# Reading an antibody interface: the molybdopterin synthase sulfur carrier subunit

## The starting design and how it sits

The starting design is an antibody Fv that sits against the molybdopterin synthase sulfur carrier subunit from Bacillaceae. All structures and binding effects here are computed, so however plausible they seem, they remain predictions.

Target sequence: MITLLFFAYLKEAIGKERLQLDASSMTVKELKQQLVSDYGFDLQHVMVAVNEEYATDDRVLQAGDIVAFIPPVSGG

Starting design: VH: DVQLQESGPSLVKPSQTLSLTCSVTGDSVTSGIWSWIRKFPGNRLEYMGFVKYDGSTNYNPSLKSRISITRDTSKNQYYLDLNSVTTEDTATYYCANLAKGYWGQGTLVTVSA VL: DIVLTQSPATLSVTPGNSVSLSCRASQSVDKNLHWYQQKSHESPRLLIKYVKSLESGIPSRFSGSGSGTDFTLSINSVETEDFGMYFCQQRPDGSITFGGGTKLEIK

Folding the sequences together gives this model.
């Protein structure tokens, strides 16, 4: 199980601050694609941290990982 | 528990507008993607369109000139308007949240003179 | 528009036997392929998301496989409650489409 944390306007868009997902062996890229497909998010400029460290799209997720989605402070 | 319920007329005349309401309980229409799907006689399913958490919409290109999907967040409802119907629009209409697996019971709408 | 072609159109099976249902996409949908069951007079029921992820409450005799353009729903040891329609669905492109369905019926 992976824990997803949503910040700022993303938590309004999903309706909750956190989500549990069975996503072991999924990459960050694949996780983003599923969230876009399921919830209609725009994650193009959203930063991703795994276990409080910056993660690239190629990072492979493991059970117990905490994945935070951090939107930009301003759109500009 | 989440429930979706379609309501509206069961009979509509050709050239009129088909208007349906989906009432959602147990979840908020401001979260995720909320769709309309129809099933024709002969068991063919067709995606019609959706409204997202931010009010934006996506429509099946084959329907784009005739379809409108809207919502009322205070009532936790979303709506289908299909203009200029013909007998080929006779179908069972479902509201659904496809990603979460929520479906209404469906409502049969017959388009007939 | 992505076309999903399901085969066979009808599959007759004796309860206890296993079956496989095919869904072929006209172009790659990666893993964004999902399976639904619809019994007579019921709404569609989501069985499997993203090729092989079983939804909560779905029996383990259901499984999914495939990627890209060729996908399979397998039912190990079919039970009488499994008869009905099965549809595949894709979503990656903003152009959501369903397959034409496979009717699973008693032999």
């Amino acid at each position: 199980m992976i824990t997803l944390l949503f910040f700022a306007y993303l938590k309004e868009a999903i309706g909750k601050e956190r989500l549990q997902l069975d996503a072991s062996s999924m990459t960050v890229k694949e996780l983003k694609q599923q969230l876009v497909s399921d919830y209609g998010f725009d994650l193009q400029h959203v930063m991703v941290a795994v276990n409080e460290e910056y993660a690239t799209d190629d990072r492979v997720l493991q059970a117990g990982d905490i994945v935070a989605f951090i939107p930009p402070v301003s759109g500009g | 528990d989440v429930q979706l319920q379609e309501s509206g007329p069961s009979l509509v005349k050709p050239s009129q507008t088909l208007s349906l309401t989906c009432s959602v309980t147990g979840d908020s229409v401001t979260s995720g993607i909320w769709s309309w799907i129809r099933k024709f006689p002969g068991n063919r399913l067709e995606y019609m369109g959706f409204v997202k958490y931010d009010g934006s919409t996506n429509y099946n290109p084959s329907l784009k000139s005739r379809i409108s999907i809207t919502r009322d967040t205070s009532k936790n409802q979303y709506y289908l308007d299909l203009n200029s119907v013909t007998t080929e629009d006779t179908a069972t209409y479902y509201c659904a949240n496809l990603a979460k697996g929520y479906w209404g019971q469906g409502t049969l709408v017959t388009v007939s003179a | 528009d992505i076309v999903l072609t399901q085969s066979p159109a009808t599959l007759s099976v004796t309860p206890g036997n296993s079956v496989s249902l095919s869904c072929r996409a006209s172009q790659s949908v990666d893993k964004n392929l999902h399976w639904y069951q619809q019994k007579s007079h019921e709404s569609p029921r989501l069985l499997i998301k993203y090729v092989k992820s079983l939804e909560s409450g779905i029996p383990s005799r259901f499984s999914g496989s495939g990627s890209g353009t060729d996908f399979t729903l397998s039912i190990n040891s079919v039970e009488t409650e499994d008869f009905g329609m099965y549809f595949c669905q894709q979503r990656p492109d903003g152009s959501i489409t369903f397959g034409g369905g496979t009717k699973l019926e008693i032999k």

Numbering is sequential along each chain. The heavy chain meets target Ala13, Ile14 and the stretch from Asp38 to Phe41, where a helix runs into a loop. The light chain faces that helix's polar side: Glu30, Gln34, Ser37 and Asp38. Each variant is built on, and compared with, the best design so far, called the working design.

## Heavy-chain Ser31 to Arg

Ser31, in CDR-H1, hydrogen-bonds to the backbone of target Ile14. One would expect the Arg variant to bind more tightly than the starting design. Arginine gives up that bond but lies along target Ala13, Ile14 and Gly15, and the broader contact probably more than compensates. Arg31 is carried forward.

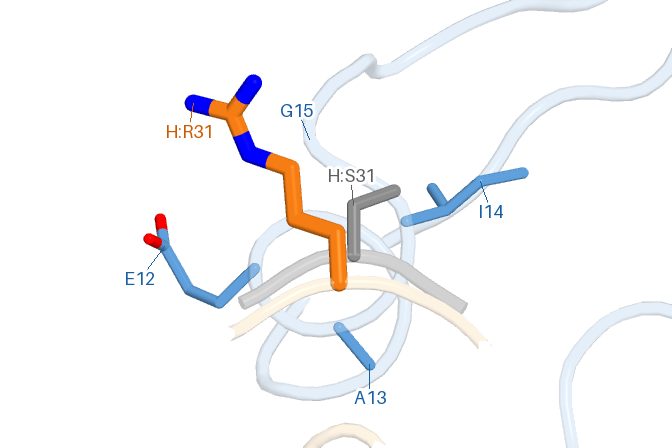
Heavy-chain Ser31 to Arg beside target Glu12 to Gly15, with the old side chain gray, the new one orange and target residues blue. Dashes in these pictures mark polar contacts in a single prediction; only those that persist from model to model count as bonds in the text.

## Light-chain Asp30 to Glu

Asp30, in CDR-L1, has no consistent contact with the target. Grafting Glu onto the working design leaves its predicted grip about the same. The longer acid only grazes target Gln33, apparently too lightly to matter. Asp30 stays.

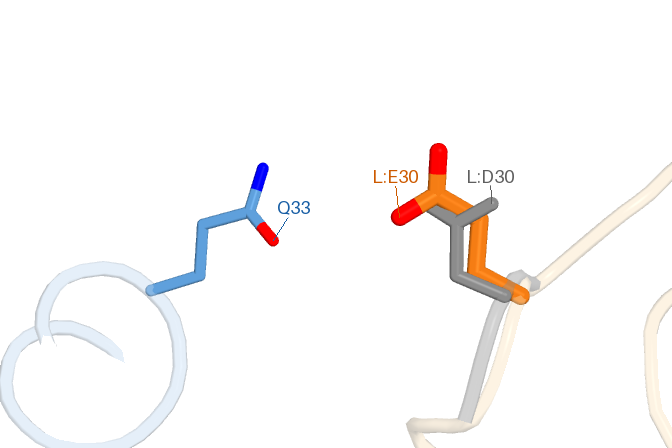
Light-chain Asp30 to Glu near target Gln33.

## Heavy-chain Tyr53 to Arg and Ala99 to Tyr

Tyr53, in CDR-H2, rests against target Ala13, Gly40 and Phe41, while Ala99, in CDR-H3, touches target Asp38. For predicted binding, the pair is highly detrimental. The variant cannot be placed reliably on the target. Losing the ring at 53 or crowding position 99 could be responsible, and both substitutions are dropped.

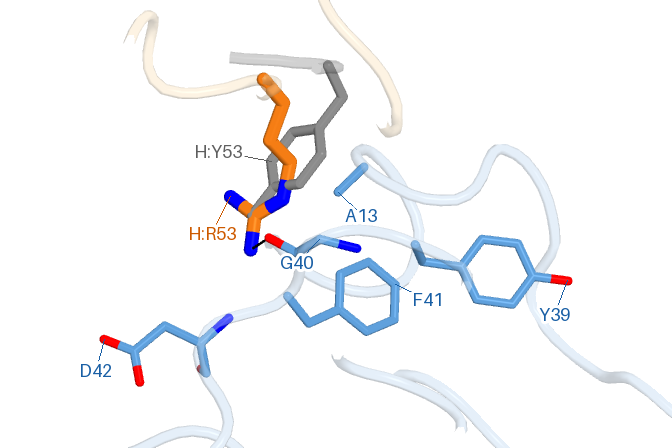
Heavy-chain Tyr53 to Arg with target Ala13 and Tyr39 to Asp42.

## Light-chain Arg91 to Trp

Arg91, in CDR-L3, hydrogen-bonds to target Ser37 and forms a salt bridge with target Asp38. Putting Trp here should make binding much weaker. The indole leans on target Val36 and Ser37, but the polar interactions disappear, as does light-chain Asn32's bond to Ser37. Bulk seems a poor replacement for charge and hydrogen bonding, so Arg91 stays.

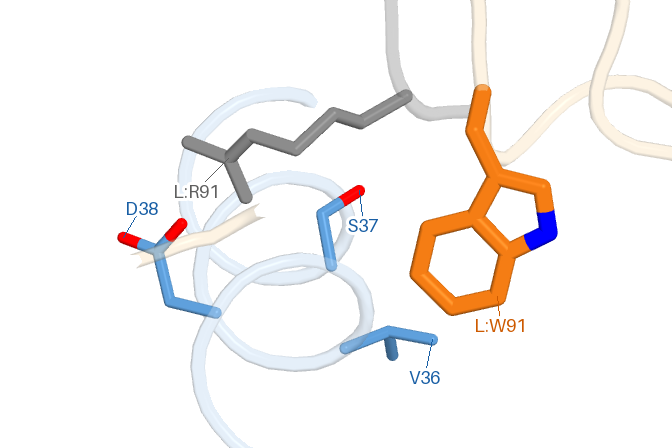
Light-chain Arg91 to Trp with target Val36, Ser37 and Asp38.

## Heavy-chain Ile33 to Ala and light-chain Asp93 to Gly

Ile33, in CDR-H1, sits against target Tyr39 and Gly40; Asp93, in CDR-L3, brushes target Val36. One would expect this variant to bind far more weakly than the working design. No dependable binding arrangement emerges. Ile33 has more contact to lose, though the pairing cannot establish the cause. Neither substitution is kept.

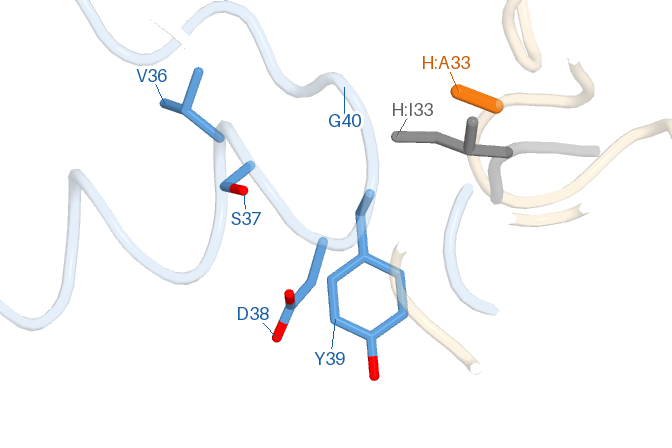
Heavy-chain Ile33 to Ala with target Val36 to Gly40.

## Light-chain Asp93 to Tyr

Asp93 makes only glancing contact with target Val36. Introducing Tyr leaves the modelled grip essentially unchanged. The ring settles against Val36, while light-chain Asn32 loses its bond to target Ser37. These effects may cancel, or both may be minor. Asp93 stays.

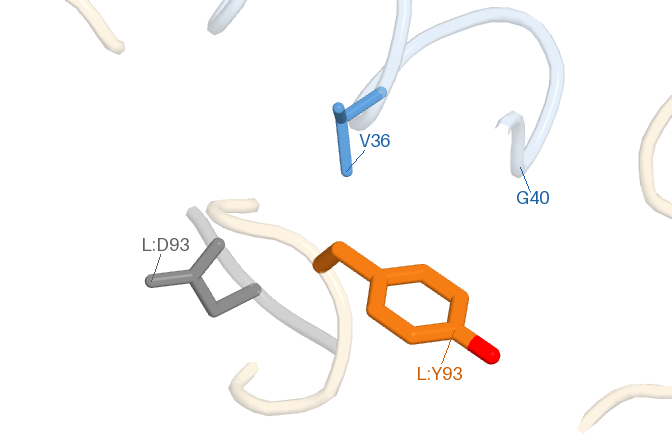
Light-chain Asp93 to Tyr near target Val36 and Gly40.

## Light-chain Arg91 to Asn and Asp93 to Glu

Arg91 engages target Ser37 and Asp38, and Asp93 skims target Val36. For binding, this combination is predicted to be detrimental. Asn91 scarcely reaches Ser37, Glu93 finds no lasting partner, and light-chain Asn32's bond to Ser37 is lost. As with Trp91, the missing arginine interactions are the likely cause, although Glu93 may contribute. The pair is discarded.

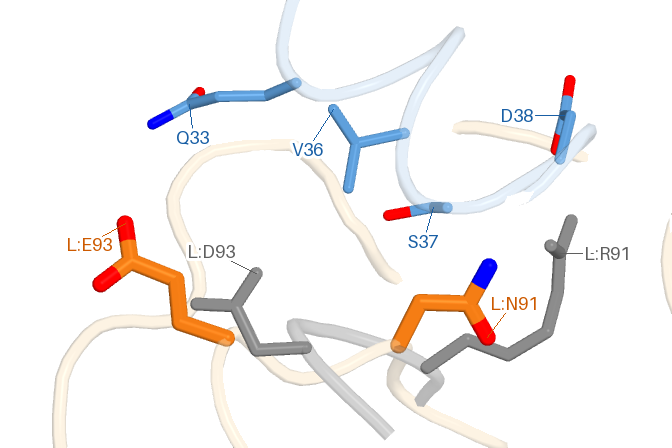
Light-chain Arg91 to Asn and Asp93 to Glu with target Gln33, Val36, Ser37 and Asp38.

## Light-chain Pro92 to Phe

Pro92, in CDR-L3, makes no regular contact with the target. Adding Phe here should make binding tighter. The ring only brushes target Gln33, and light-chain Asn32 and the Arg91 backbone lose hydrogen bonds to target Ser37. The contacts do not explain the gain; replacing a rigid proline may let the loop settle differently. Phe92 is carried forward.

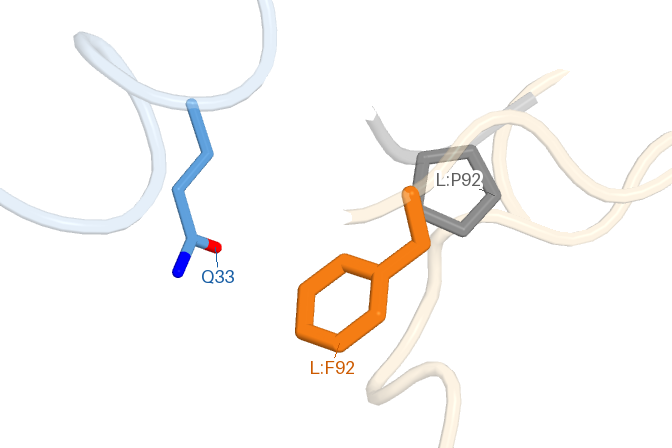
Light-chain Pro92 to Phe near target Gln33.

## Heavy-chain Tyr53 to His

Tyr53 covers target Ala13, Gly40 and Phe41. One would expect the His variant to bind more weakly than the working design. Histidine still meets Ala13 and Gly40 and gains a hydrogen bond to the Gly40 backbone, but no longer touches Phe41. The smaller ring probably fills this site less well, so Tyr53 stays.

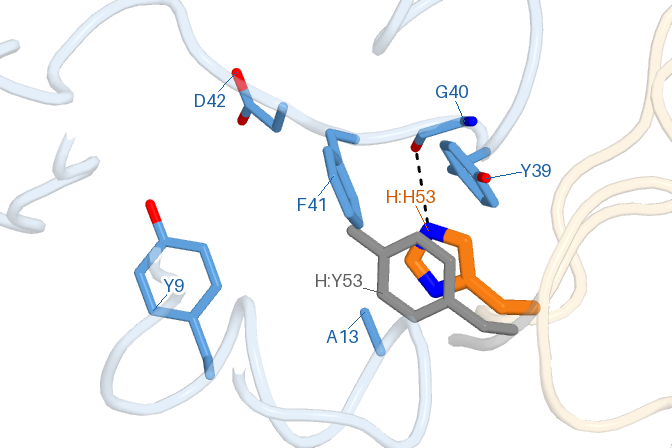
Heavy-chain Tyr53 to His with target Tyr9, Ala13 and Tyr39 to Asp42.

## Heavy-chain Ala99 to Gly and Gly101 to Ala

Both positions lie in CDR-H3, where Ala99 touches target Asp38 and Gly101 has no persistent target contact. Grafting the pair onto the working design improves its predicted grip. Gly99 hardly touches Asp38, and Ala101 remains out of contact. Light-chain Asn32 gains a hydrogen bond to target Gln33, while light-chain Lys49 loses its salt bridge to Asp38. A small change in seating may be the reason, but neither substitution can be credited alone. Both are carried forward.

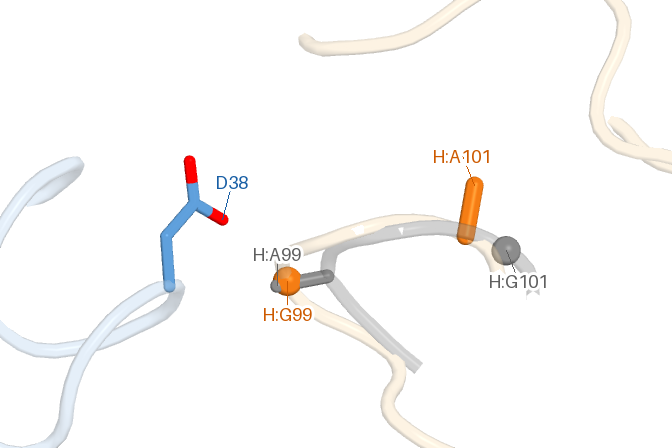
Heavy-chain Ala99 to Gly and Gly101 to Ala near target Asp38.

## Heavy-chain Gly32 to Met and Asp54 to Asn

Gly32, in CDR-H1, makes a backbone-to-backbone hydrogen bond with target Ala13; Asp54, in CDR-H2, has no regular target partner. For predicted binding, the pair is beneficial. Met32 preserves the bond and adds contact with target Tyr39, while heavy-chain Tyr53 now reaches target Glu12. Asn54 stays out of contact. Extra packing is a plausible reason, though removing a negative charge may also help near this acidic surface. Both are carried forward.

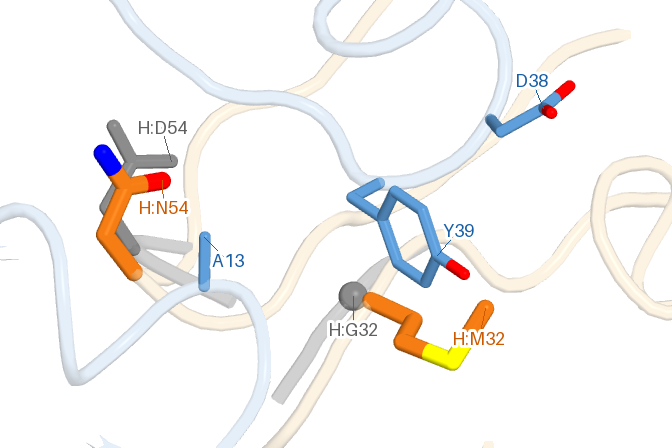
Heavy-chain Gly32 to Met and Asp54 to Asn with target Ala13, Asp38 and Tyr39.

## Heavy-chain Ile33 to Gly

Ile33 lies against target Tyr39 and Gly40. Placing Gly here should make binding far weaker. As with the variant containing Ala33, the position on the target becomes uncertain, and this time a single substitution is enough. The branched hydrophobic side chain probably anchors the antibody at the end of the helix. Ile33 stays.

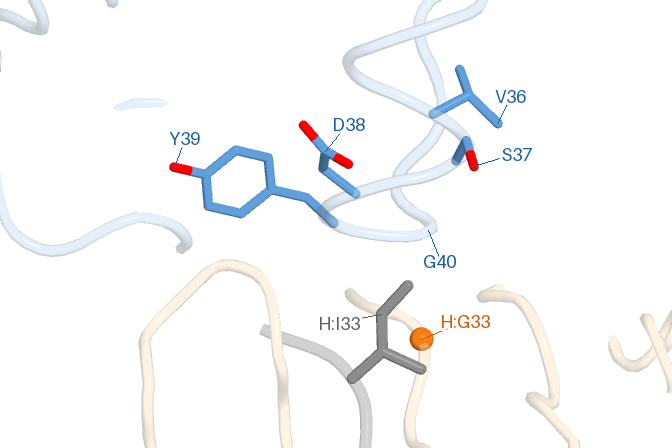
Heavy-chain Ile33 to Gly with target Val36 to Gly40.

## Heavy-chain Tyr53 to Phe

Tyr53 now touches target Glu12, Ala13 and Gly40. One would expect the Phe variant to bind more weakly than the working design. Phenylalanine retains Ala13 and Gly40 but loses Glu12. Together with His53, this suggests that a ring alone is insufficient and that tyrosine's full reach, hydroxyl included, matters. Tyr53 stays.

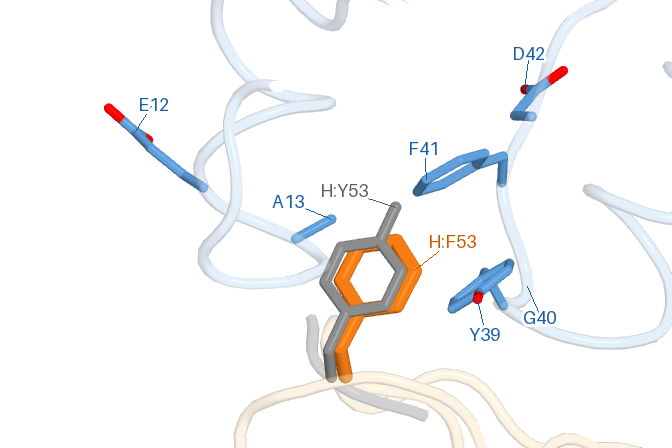
Heavy-chain Tyr53 to Phe with target Glu12, Ala13 and Tyr39 to Asp42.

## Light-chain Lys31 to Thr and Ser53 to Thr

Lys31, in CDR-L1, lies against target Glu30 and forms a salt bridge with it; Ser53, in CDR-L2, has no sustained target contact. Grafting both threonines onto the working design leaves its computed grip about the same. Thr31 merely grazes Glu30, and Thr53 finds no partner. The lost bridge may be worth little, as is common when water competes for the charges. Neither substitution is kept.

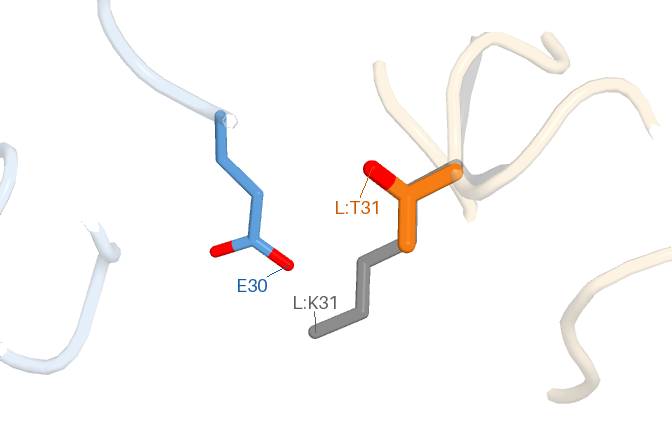
Light-chain Lys31 to Thr near target Glu30.

## Heavy-chain Met32 to Gly and light-chain Phe92 to Pro

Met32 bonds to the target Ala13 backbone and touches target Tyr39, while Phe92 brushes target Gln33. For predicted binding, restoring both starting residues is detrimental. The backbone bond survives, but the side-chain contacts vanish. Heavy-chain Tyr53 also loses target Glu12 and light-chain Asn32 its bond to Gln33, although heavy-chain Lys52 gains contact with target Gly40. The loss fits the earlier gains without separating their causes. Met32 and Phe92 stay.

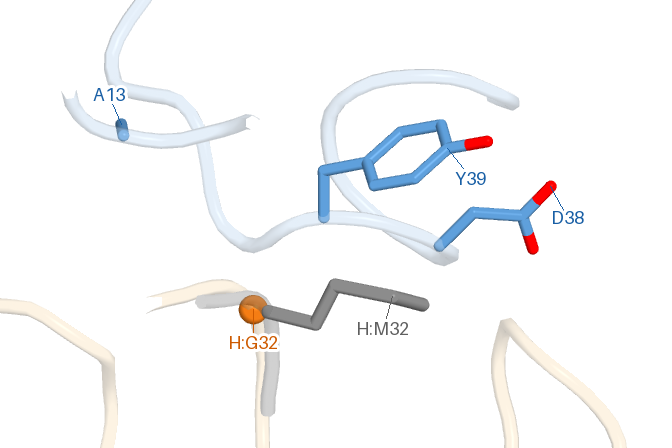
Heavy-chain Met32 to Gly with target Ala13, Asp38 and Tyr39.

## Heavy-chain Tyr53 to Ile and light-chain Tyr50 to Phe

Tyr53 rests on target Glu12, Ala13 and Gly40. Tyr50, in CDR-L2, lies against target Gln34 and Asp38, hydrogen-bonding to Asp38 and the Gln34 backbone. Adding these substitutions should make binding much weaker. The variant finds no convincing position on the target. Ile53 lacks the ring and Phe50 the hydroxyl, and either loss could matter. Both tyrosines stay.

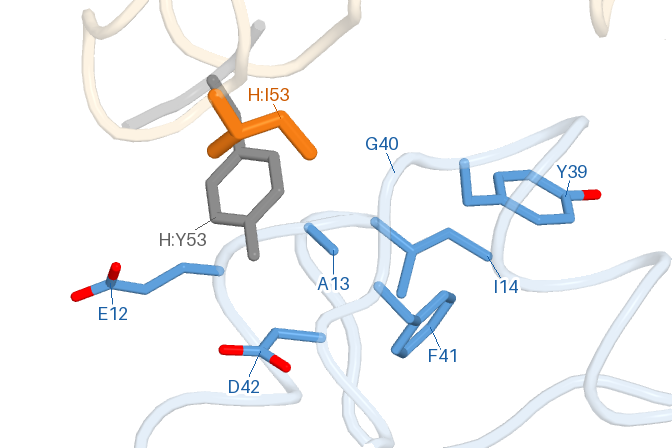
Heavy-chain Tyr53 to Ile, laid onto the earlier design's pose, with target Glu12 to Ile14 and Tyr39 to Asp42.

## Heavy-chain Met32 to Val and light-chain Tyr50 to Gln

Met32 engages target Ala13 and Tyr39, and Tyr50 engages target Gln34 and Asp38. One would expect this variant to bind far more weakly than the working design. Val32 keeps both partners and adds target Ile14, whereas Gln50 retains only packing against Gln34. Heavy-chain Tyr53 loses target Glu12; heavy-chain Lys52 gains contact with target Gly40, and light-chain Lys49 regains its Asp38 salt bridge. Losing Tyr50's hydrogen bonds is the likelier cause, though it is not isolated. Neither substitution is kept.

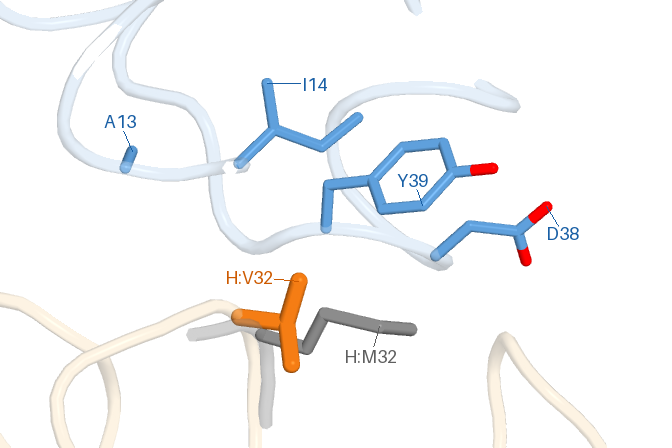
Heavy-chain Met32 to Val with target Ala13, Ile14, Asp38 and Tyr39.

## The final design

The best design carries heavy-chain Arg31, Met32, Asn54, Gly99 and Ala101, together with light-chain Phe92. It is predicted to bind far better than the starting design, with a confidently modelled interface.

Final design: VH: DVQLQESGPSLVKPSQTLSLTCSVTGDSVTRMIWSWIRKFPGNRLEYMGFVKYNGSTNYNPSLKSRISITRDTSKNQYYLDLNSVTTEDTATYYCANLGKAYWGQGTLVTVSA VL: DIVLTQSPATLSVTPGNSVSLSCRASQSVDKNLHWYQQKSHESPRLLIKYVKSLESGIPSRFSGSGSGTDFTLSINSVETEDFGMYFCQQRFDGSITFGGGTKLEIK

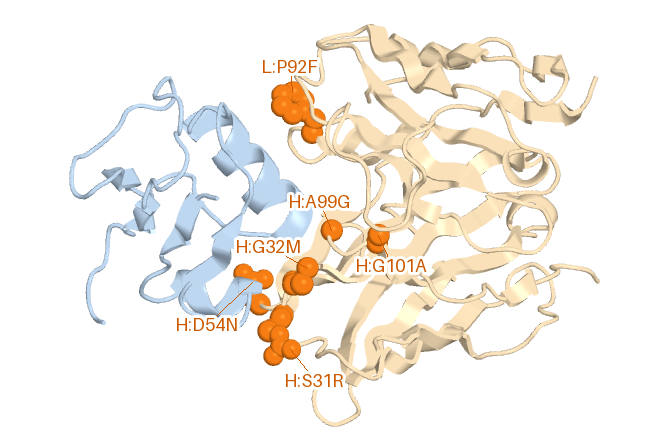
The final complex, with the target pale blue, the binder pale orange and side chains that differ from the start as orange spheres.

## What this target wants

On the heavy chain, the predictions favor close packing: Arg31 along target Ile14 and Gly15, hydrophobic Ile33 against Tyr39 and Gly40, and a full tyrosine at 53 spanning Glu12, Ala13 and Gly40. Met32 adds contact with target Tyr39, though its benefit appears only alongside other substitutions.

On the light chain, they favor polar partners for the helix: Arg91 for target Ser37 and Asp38, and probably Tyr50 for Gln34 and Asp38. Light-chain Phe92 and the heavy-chain Gly99 and Ala101 pair are also favored, despite little direct contact. Light-chain positions 30, 31, 53 and 93 appear more tolerant.

The predictions argue against shrinking heavy-chain Ile33, replacing either key tyrosine, or trading light-chain Arg91 for a neutral residue, even one that adds packing.